# Fitting a helical minibinder to ribonuclease P protein

How can a binder grip a surface where charged side chains, exposed backbone and small nonpolar patches lie side by side? Each polar group it covers needs a partner to replace the water lost. That is the problem posed by this site on the ribonuclease P protein component from Flavobacteriales.

Target sequence: MSATFGKDEKLKSRKAIERLFTDSRSYSVYPLRIVYRVSEQEKNQFAVSVSKKRFKLAVDRNKMKRRIREAYRLNKTLLDNSPLRYEMMVIYLSKDKNSFLEIEKAMQVILKKLVSVSNAH

Starting binder, 85 residues: NKEFERLFNELKRILKAKKLDARRFLRVLVKAMYRIESKRDAKRLLRILKRAMKKMAKEGASKIEIQTAQELKQELEKIIKKMKQ

The two are predicted to dock like this:
Amino acid sequence: MSATFGKDEKLKSRKAIERLFTDSRSYSVYPLRIVYRVSEQEKNQFAVSVSKKRFKLAVDRNKMKRRIREAYRLNKTLLDNSPLRYEMMVIYLSKDKNSFLEIEKAMQVILKKLVSVSNAH
Amino acid sequence: NKEFERLFNELKRILKAKKLDARRFLRVLVKAMYRIESKRDAKRLLRILKRAMKKMAKEGASKIEIQTAQELKQELEKIIKKMKQ
């Protein structure tokens, strides 16, 4: 689903990205890393990054981005348990073309950790 | 600022309701936090959040709601400390 951005949405997206990189939290579940912050929006916002350092061919980067987006799409309802909404960027850490199953397992762990209630010791 | 005050008034309405809608309160609180312009704004949000947390405890809010409130409280405290320096 291609996002159509109006002028106001584009400016808000740039500011959201800037806040994400300056005032965010992160953790890794190999082969993924998530960078995130609490959002003021009513919907979760999701982006994927695959580095040219990991994959020189754009076709390979796009293939891995597609797998990561699909894993998110299939599992994003896990976020419904949280009272909050999030701005998220998932970064692909591997040099290998990890299978969809491997990526989906990592995505599930990432999303569960994001929303989980931890009984502090 | 007009938007902060609108959101703060909404927080007061949610808090005054017979039963606290914790999920809505926390989401409106986040919107207000994005609009903090002074230490006073941050302190006002911290005070109303503490009142909401007492009501959440009294009304038996879920573990997720209580933990989320605690995390936002910590973020507000960090904001206030940052502004003192």
């Amino acid at each position: 689903m291609s996002a159509t951005f109006g002028k106001d949405e584009k400016l808000k997206s740039r500011k959201a990205i800037e806040r994400l990189f300056t005032d965010s939290r992160s953790y890794s579940v190999y082969p993924l890393r998530i960078v995130y912050r609490v959002s003021e929006q009513e919907k979760n916002q999701f982006a994927v990054s695959v580095s040219k350092k990991r994959f020189k061919l754009a076709v390979d980067r796009n293939k891995m981005k597609r797998r990561i987006r699909e894993a998110y799409r299939l599992n994003k309802t896990l976020l419904d348990n949280s009272p909050l909404r999030y701005e998220m960027m998932v970064i692909y850490l591997s040099k290998d073309k990890n299978s969809f199953l491997e990526i989906e397992k990592a995505m599930q762990v990432i999303l569960k950790k994001l929303v989980s209630v931890s009984n502090a010791h | 600022n007009k938007e902060f005050e609108r959101l703060f008034n909404e927080l007061k309405r949610i808090l005054k309701a017979k039963k606290l809608d914790a999920r809505r309160f926390l989401r409106v609180l986040v919107k207000a936090m994005y609009r903090i312009e002074s230490k006073r704004d941050a302190k006002r949000l911290l005070r109303i959040l503490k009142r909401a947390m007492k009501k959440m405890a009294k009304e038996g809010a879920s573990k997720i709601e209580i933990q989320t409130a605690q995390e936002l409280k910590q973020e507000l405290e960090k904001i206030i400390k940052k502004m003192k320096q």

The binder meets the target's strands and loops with helices 2 and 4. Each mutant carries changes to the binder and is compared with the parent, the best design so far. All structures and binding outcomes here are computed, not measured.

## Mutant 1

Is Tyr34His + Ile64Trp + Gln67Leu predicted to be the better binder? No, it is predicted to be worse. In the parent, Tyr34 on helix 2 hydrogen-bonds to target Arg37 and the Val38 backbone, while Ile64 on helix 4 touches target Asn81 and Pro83. The mutant docks differently, with His34 by target Glu104 and Trp64 against target Glu70 and Arg73. Histidine may be too short for tyrosine's original bonds.

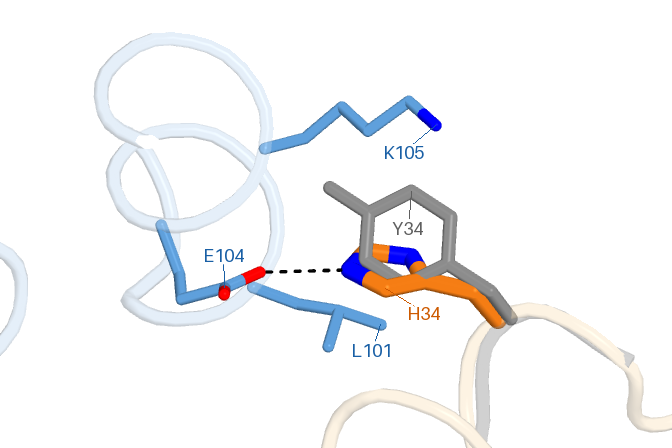
Tyr34His near target Leu101, Glu104 and Lys105 (blue), with the parent laid onto the new pose, the old side chain gray and the new one orange. The close-ups each come from a single predicted structure, whose polar contacts are dashed; a bond that most other predictions lack is treated as absent in the text.

## Mutant 2

Does Arg23Phe + Arg27Met + Val30Phe strengthen the binder's hold? No, predicted binding gets far weaker, with no reliable placement. Both helix 2 arginines hydrogen-bond to target loop backbone, and Arg27 forms a salt bridge with target Glu42. Nonpolar replacements can do neither, and Phe30 may crowd target Val38.

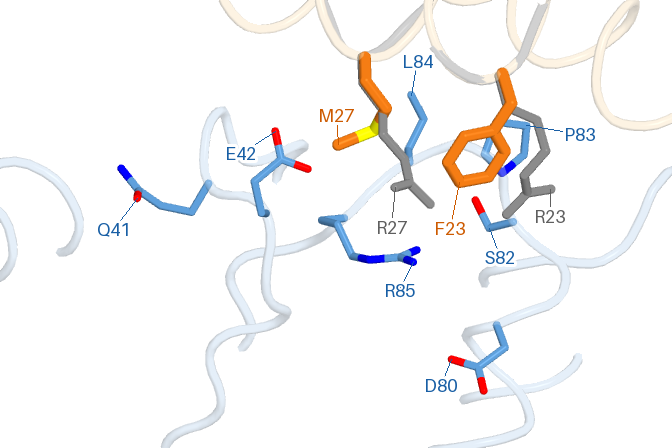
Arg23Phe + Arg27Met laid onto the parent's pose, near target Glu42, Asp80 and Pro83.

## Mutant 3

Would Arg23Asn + Arg40Glu + Thr68Ser bind more weakly than the parent, or more strongly? More strongly, by prediction, so it becomes the parent. Asn23 gives up arginine's backbone bonds but still touches target Pro83, and it removes a positive charge near target Arg85, possibly easing repulsion. Ser68 keeps threonine's contacts with target Pro83 and Leu84, while binder position 40, on helix 3, has no lasting contact. No single change can be credited.

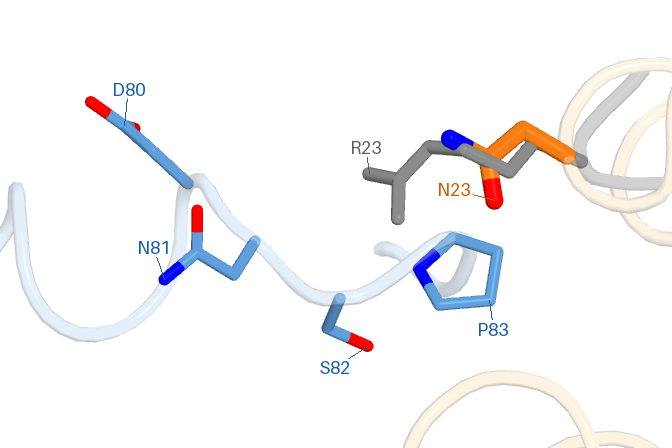
Arg23Asn beside target Asp80, Asn81, Ser82 and Pro83.

## Mutant 4

What's the verdict on Arg27Met + Glu65Pro + Leu72Tyr? Unfavourable, with far weaker predicted binding and an uncertain placement. Methionine cannot keep the bridge to target Glu42. Proline may distort helix 4, and tyrosine may not fit where Leu72 meets target Val38 and Leu84.

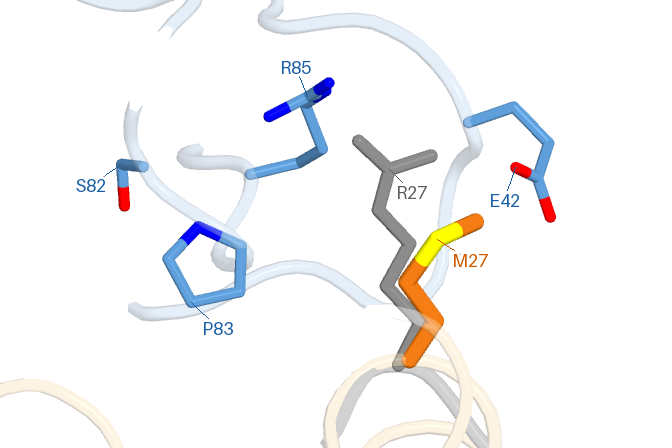
Arg27Met laid onto the parent's pose, near target Glu42, Pro83 and Arg85.

## Mutant 5

Is Arg27Phe + Arg35Asn + Ile64Leu predicted to bind better? No, far worse, and no dependable complex emerges. The parent's Arg27 and Arg35 pair with target Glu42 and Glu40, so neutral replacements probably leave helix 2 poorly matched to this acidic loop.

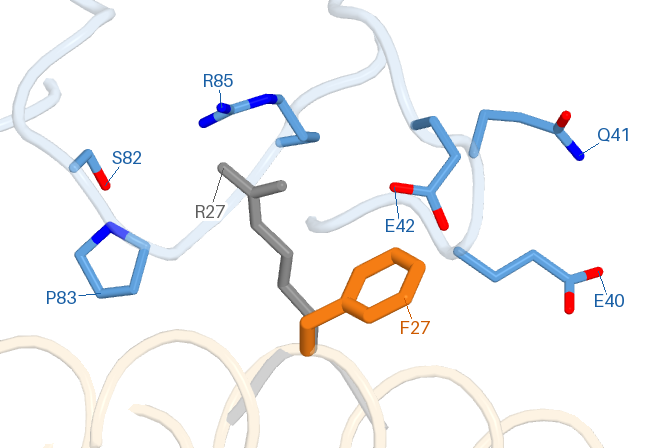
Arg27Phe placed in the parent's pose, near target Glu40, Glu42 and Pro83.

## Mutant 6

Does Arg27Asp + Ile64Trp tighten the grip? No, modelled binding is far weaker, and the docking is unresolved. Aspartate would face target Glu42 with a like charge, and tryptophan may be too large where Ile64 rests against target Ser82 and Val115.

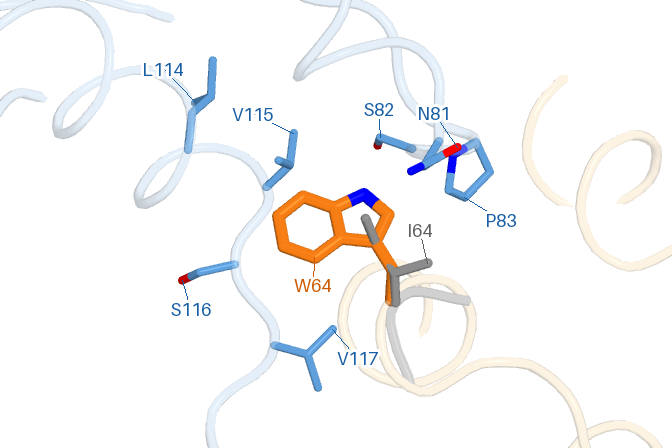
Ile64Trp laid onto the parent's pose, near target Ser82 and Val115.

## Mutant 7

Would Asn23Thr + Leu72Glu weaken binding or strengthen it? It is predicted to weaken it greatly, leaving no trustworthy pose. Leu72 covers target Val38 and Leu84, a nonpolar patch where burying a carboxylate is probably costly. Thr23, replacing a contact with target Pro83, may also contribute.

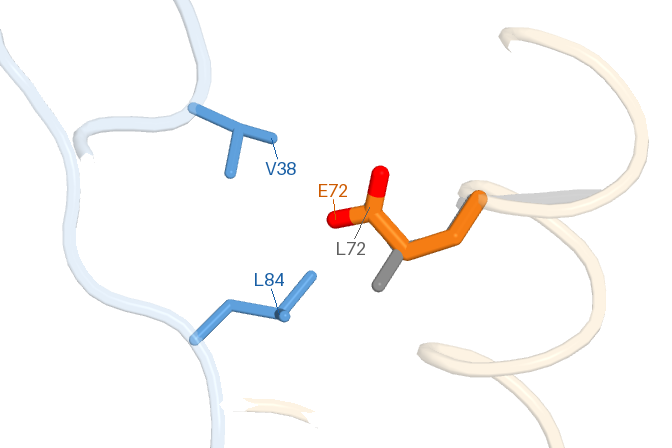
Leu72Glu placed in the parent's pose, by target Val38 and Leu84.

## Mutant 8

How does Arg27Lys + Tyr34Ala + Lys63His fare? Predicted binding falls sharply, and the binder finds no clear seat. Alanine cannot make Tyr34's hydrogen bonds or lie across target Ser39 and Glu40. Lys27 keeps the charge but lacks arginine's branched tip, and His63 replaces a lysine touching target Val117.

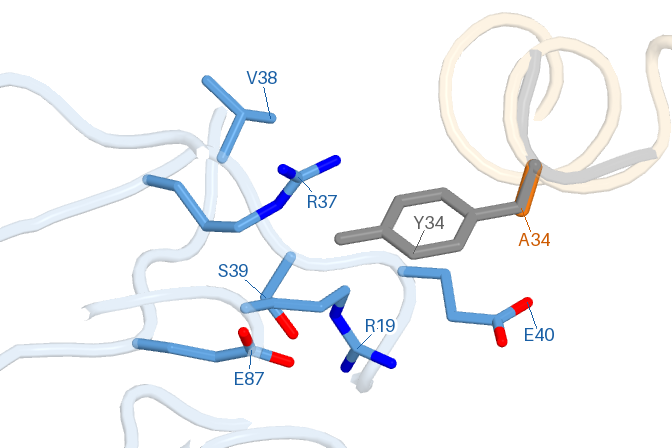
Tyr34Ala laid onto the parent's pose, near target Arg37, Val38 and Glu40.

## Mutant 9

Is Glu71Leu + Ile79Met predicted to be the better binder? Yes, and both changes carry forward. On helix 4, Glu71's hydrogen bond to target Tyr86 gives way to leucine lying against target Arg25, whose long hydrocarbon stem plausibly suits it. Met79 has no steady contact. Elsewhere, binder Gln67 gains target Ser116, and Ile64 trades target Ser82 and Val115 for Asn81.

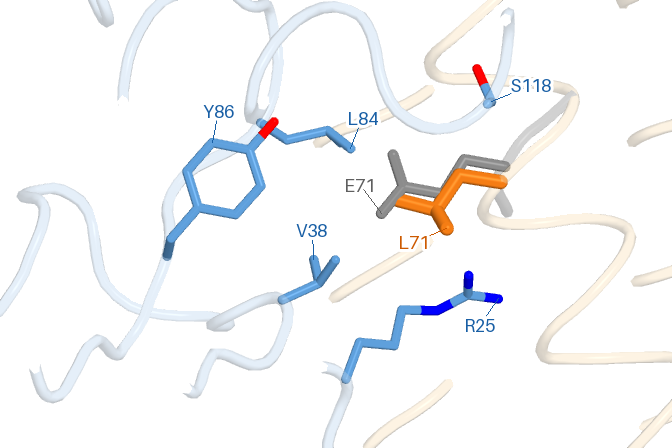
Glu71Leu among target Arg25, Val38, Leu84 and Tyr86.

## Mutant 10

Does Leu45Gly + Lys54Ala + Gln74Glu strengthen the hold? Yes, predicted binding improves, making this the new parent. On helix 4, Gln74's hydrogen bond to target Arg25 becomes a salt bridge, and binder Arg27 regains a bond to the target's Pro83 backbone. The charge pair is a plausible cause, though the two helix 3 changes, which make no stable contact, could act indirectly.

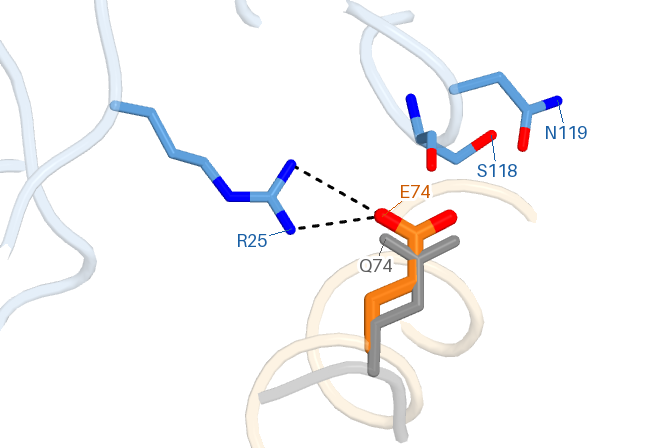
Gln74Glu with target Arg25, Ser118 and Asn119.

## Mutant 11

Would Tyr34Asp + Ser68Ile + Lys78Arg bind more weakly or more strongly? Far more weakly, by prediction, with no settled pose. Aspartate would put a negative charge where the tyrosine ring meets target Glu40. Ile68 may crowd target Pro83 and Leu84, and Arg78 retains a positive charge near target Arg25.

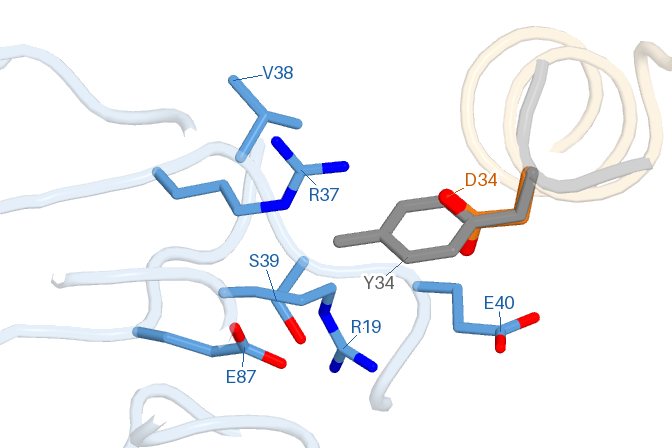
Tyr34Asp placed in the parent's pose, near target Arg19, Arg37 and Glu40.

## Mutant 12

What's the verdict on Arg27Lys + Gln70Ile? Unfavourable, with much weaker computed binding. The binder shifts, and Lys27 hydrogen-bonds to target Thr77 instead of Glu42 and the Pro83 backbone. Binder position 70 has no lasting contact before or after, which suggests that arginine's reach and shape matter beyond its charge.

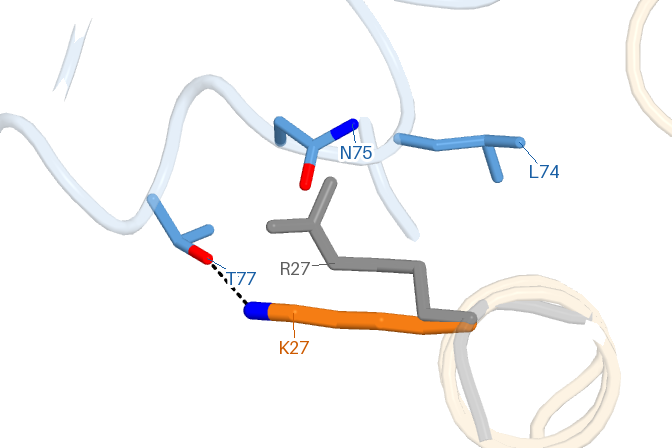
Arg27Lys near target Leu74, Asn75 and Thr77, with the parent laid onto the new pose.

## Mutant 13

Is Tyr34Glu + Glu74Asp predicted to bind better? No, far worse, without a credible docking. Glutamate might seem a partner for target Arg37, but it lacks the ring that spreads over target Arg19, Ser39 and Glu40. The shorter Asp74 may also struggle to reach target Arg25.

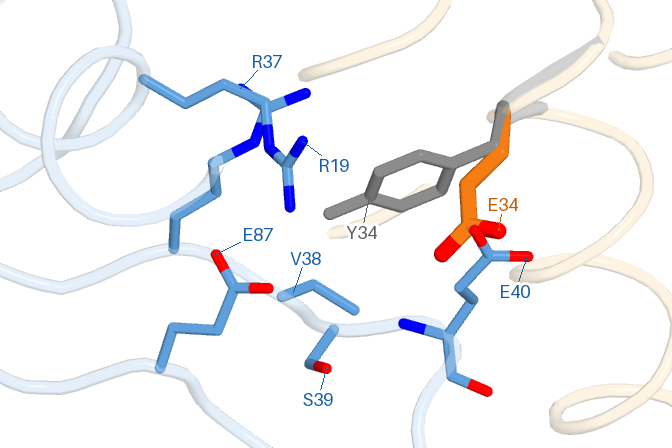
Tyr34Glu laid onto the parent's pose, near target Arg19, Arg37 and Glu40.

## Mutant 14

Does Val30Ile + Glu74Thr improve the grip? No, predicted binding is far weaker, and the placement is uncertain. Threonine cannot form the salt bridge with target Arg25, and isoleucine may overfill Val30's space against target Val38 and Glu40. The two effects cannot be separated.

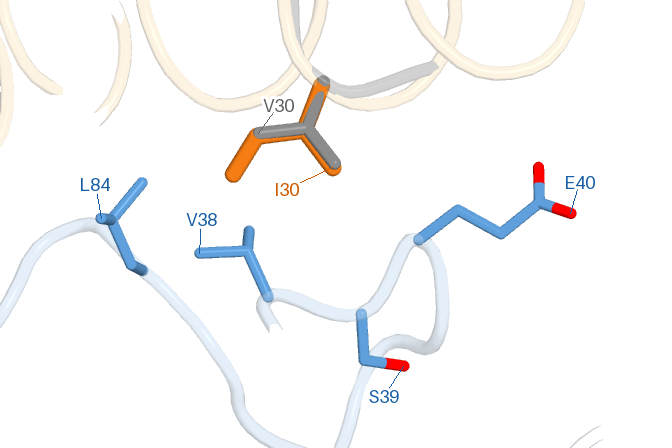
Val30Ile placed in the parent's pose, by target Val38, Glu40 and Leu84.

## Mutant 15

Would Arg24Met + Gln67Gly make binding weaker or stronger? Weaker, by prediction. Gly67 loses glutamine's contact with target Ser116 and may loosen helix 4, since glycine is a poor helix former. Binder position 24 makes no steady contact either way.

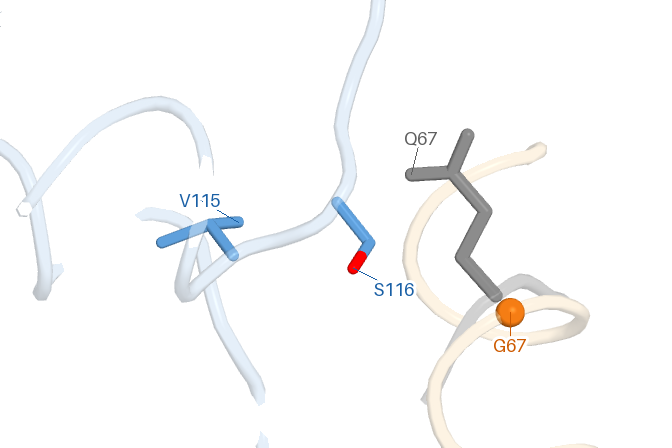
Gln67Gly beside target Val115 and Ser116.

## Mutant 16

How does Arg27Glu + Gln67Asn + Leu71Trp fare? Expected binding drops steeply, with no reliable complex. Glu27 would probably repel target Glu42. Tryptophan may be too bulky for Leu71's place against target Arg25 and Val38, and Asn67 may fall short of target Ser116.

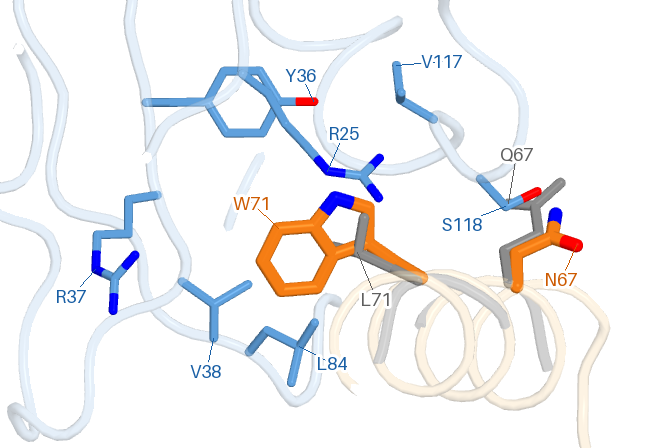
Leu71Trp + Gln67Asn laid onto the parent's pose, near target Arg25, Val38 and Val117.

## Mutant 17

Is Arg35Tyr + Ile64Leu + Ser68Asp predicted to be the better binder? No, it is far worse, and its position is unresolved. Tyr35 forfeits the salt bridge to target Glu40, while Asp68 would press a charge against nonpolar target Pro83 and Leu84. Leu64 may also fit differently by target Asn81 and Ser82.

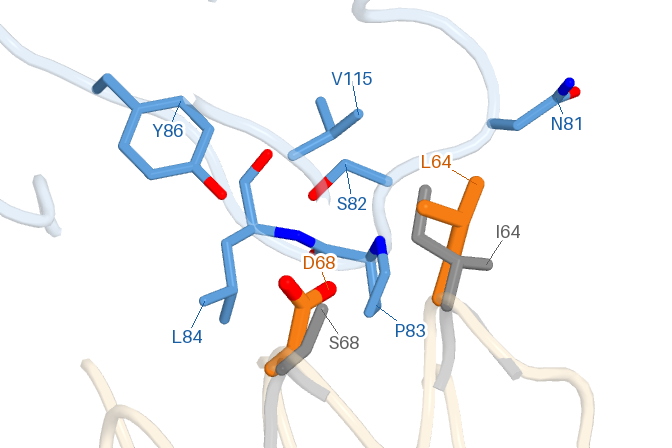
Ser68Asp + Ile64Leu placed in the parent's pose, near target Asn81, Pro83 and Leu84.

## Mutant 18

Does Tyr34Asp + Arg35Lys + Glu74Gly strengthen the hold? No, modelled binding is far weaker, with no convincing arrangement. The tyrosine ring and the acid that pairs with target Arg25 disappear together. Lys35 could still pair with target Glu40, so its role is unclear.

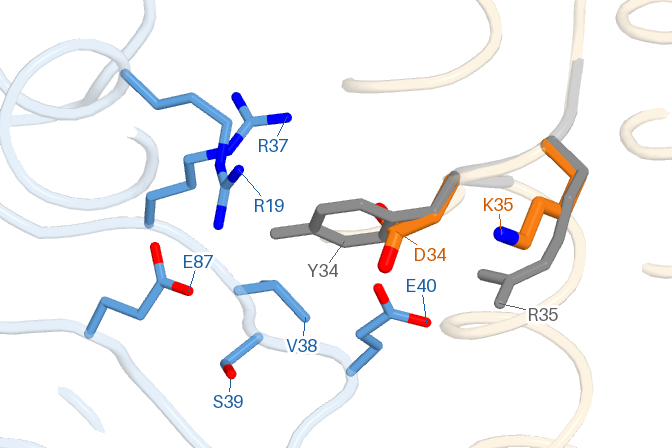
Tyr34Asp + Arg35Lys laid onto the parent's pose, near target Arg37, Val38 and Glu40.

## What this target wants from a binder

Mutant 10 is the best design, predicted to bind far better than the start and with a confidently modelled interface. It carries Arg23Asn + Arg40Glu + Leu45Gly + Lys54Ala + Thr68Ser + Glu71Leu + Gln74Glu + Ile79Met.

Final sequence: NKEFERLFNELKRILKAKKLDANRFLRVLVKAMYRIESKEDAKRGLRILKRAMAKMAKEGASKIEIQSAQLLKEELEKMIKKMKQ

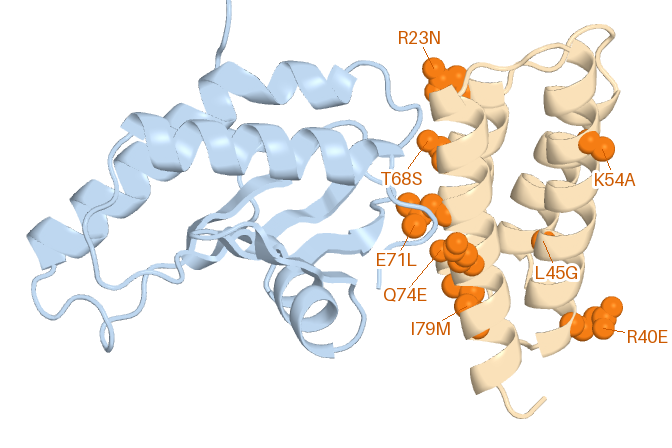
The final complex, with the target pale blue, the binder pale orange and side chains that differ from the start as orange spheres.

Changes always come in groups here, so preferences at single positions are inferences. On helix 2, the predictions favor Arg27 spanning target Glu42 and the Pro83 backbone, and Tyr34 bonding to target Arg37 and the Val38 backbone. Every mutant replacing either fares worse. Positive Lys31 and Arg35 complement the target's acidic loop, compact Val30 fits against target Val38, and neutral Asn23 sits by target Pro83.

On helix 4, they favor small Ser68 against target Pro83 and Leu84, leucines at 71 and 72 over target Val38, and acidic Glu74 and Glu75 facing target Arg25. Binder Ile64 and Gln67 add loop contacts, and Lys82 pairs with target Asp23.

The predictions argue against acids facing the acidic loop or the nonpolar patch, larger side chains at closely fitted positions, and proline or glycine along helix 4.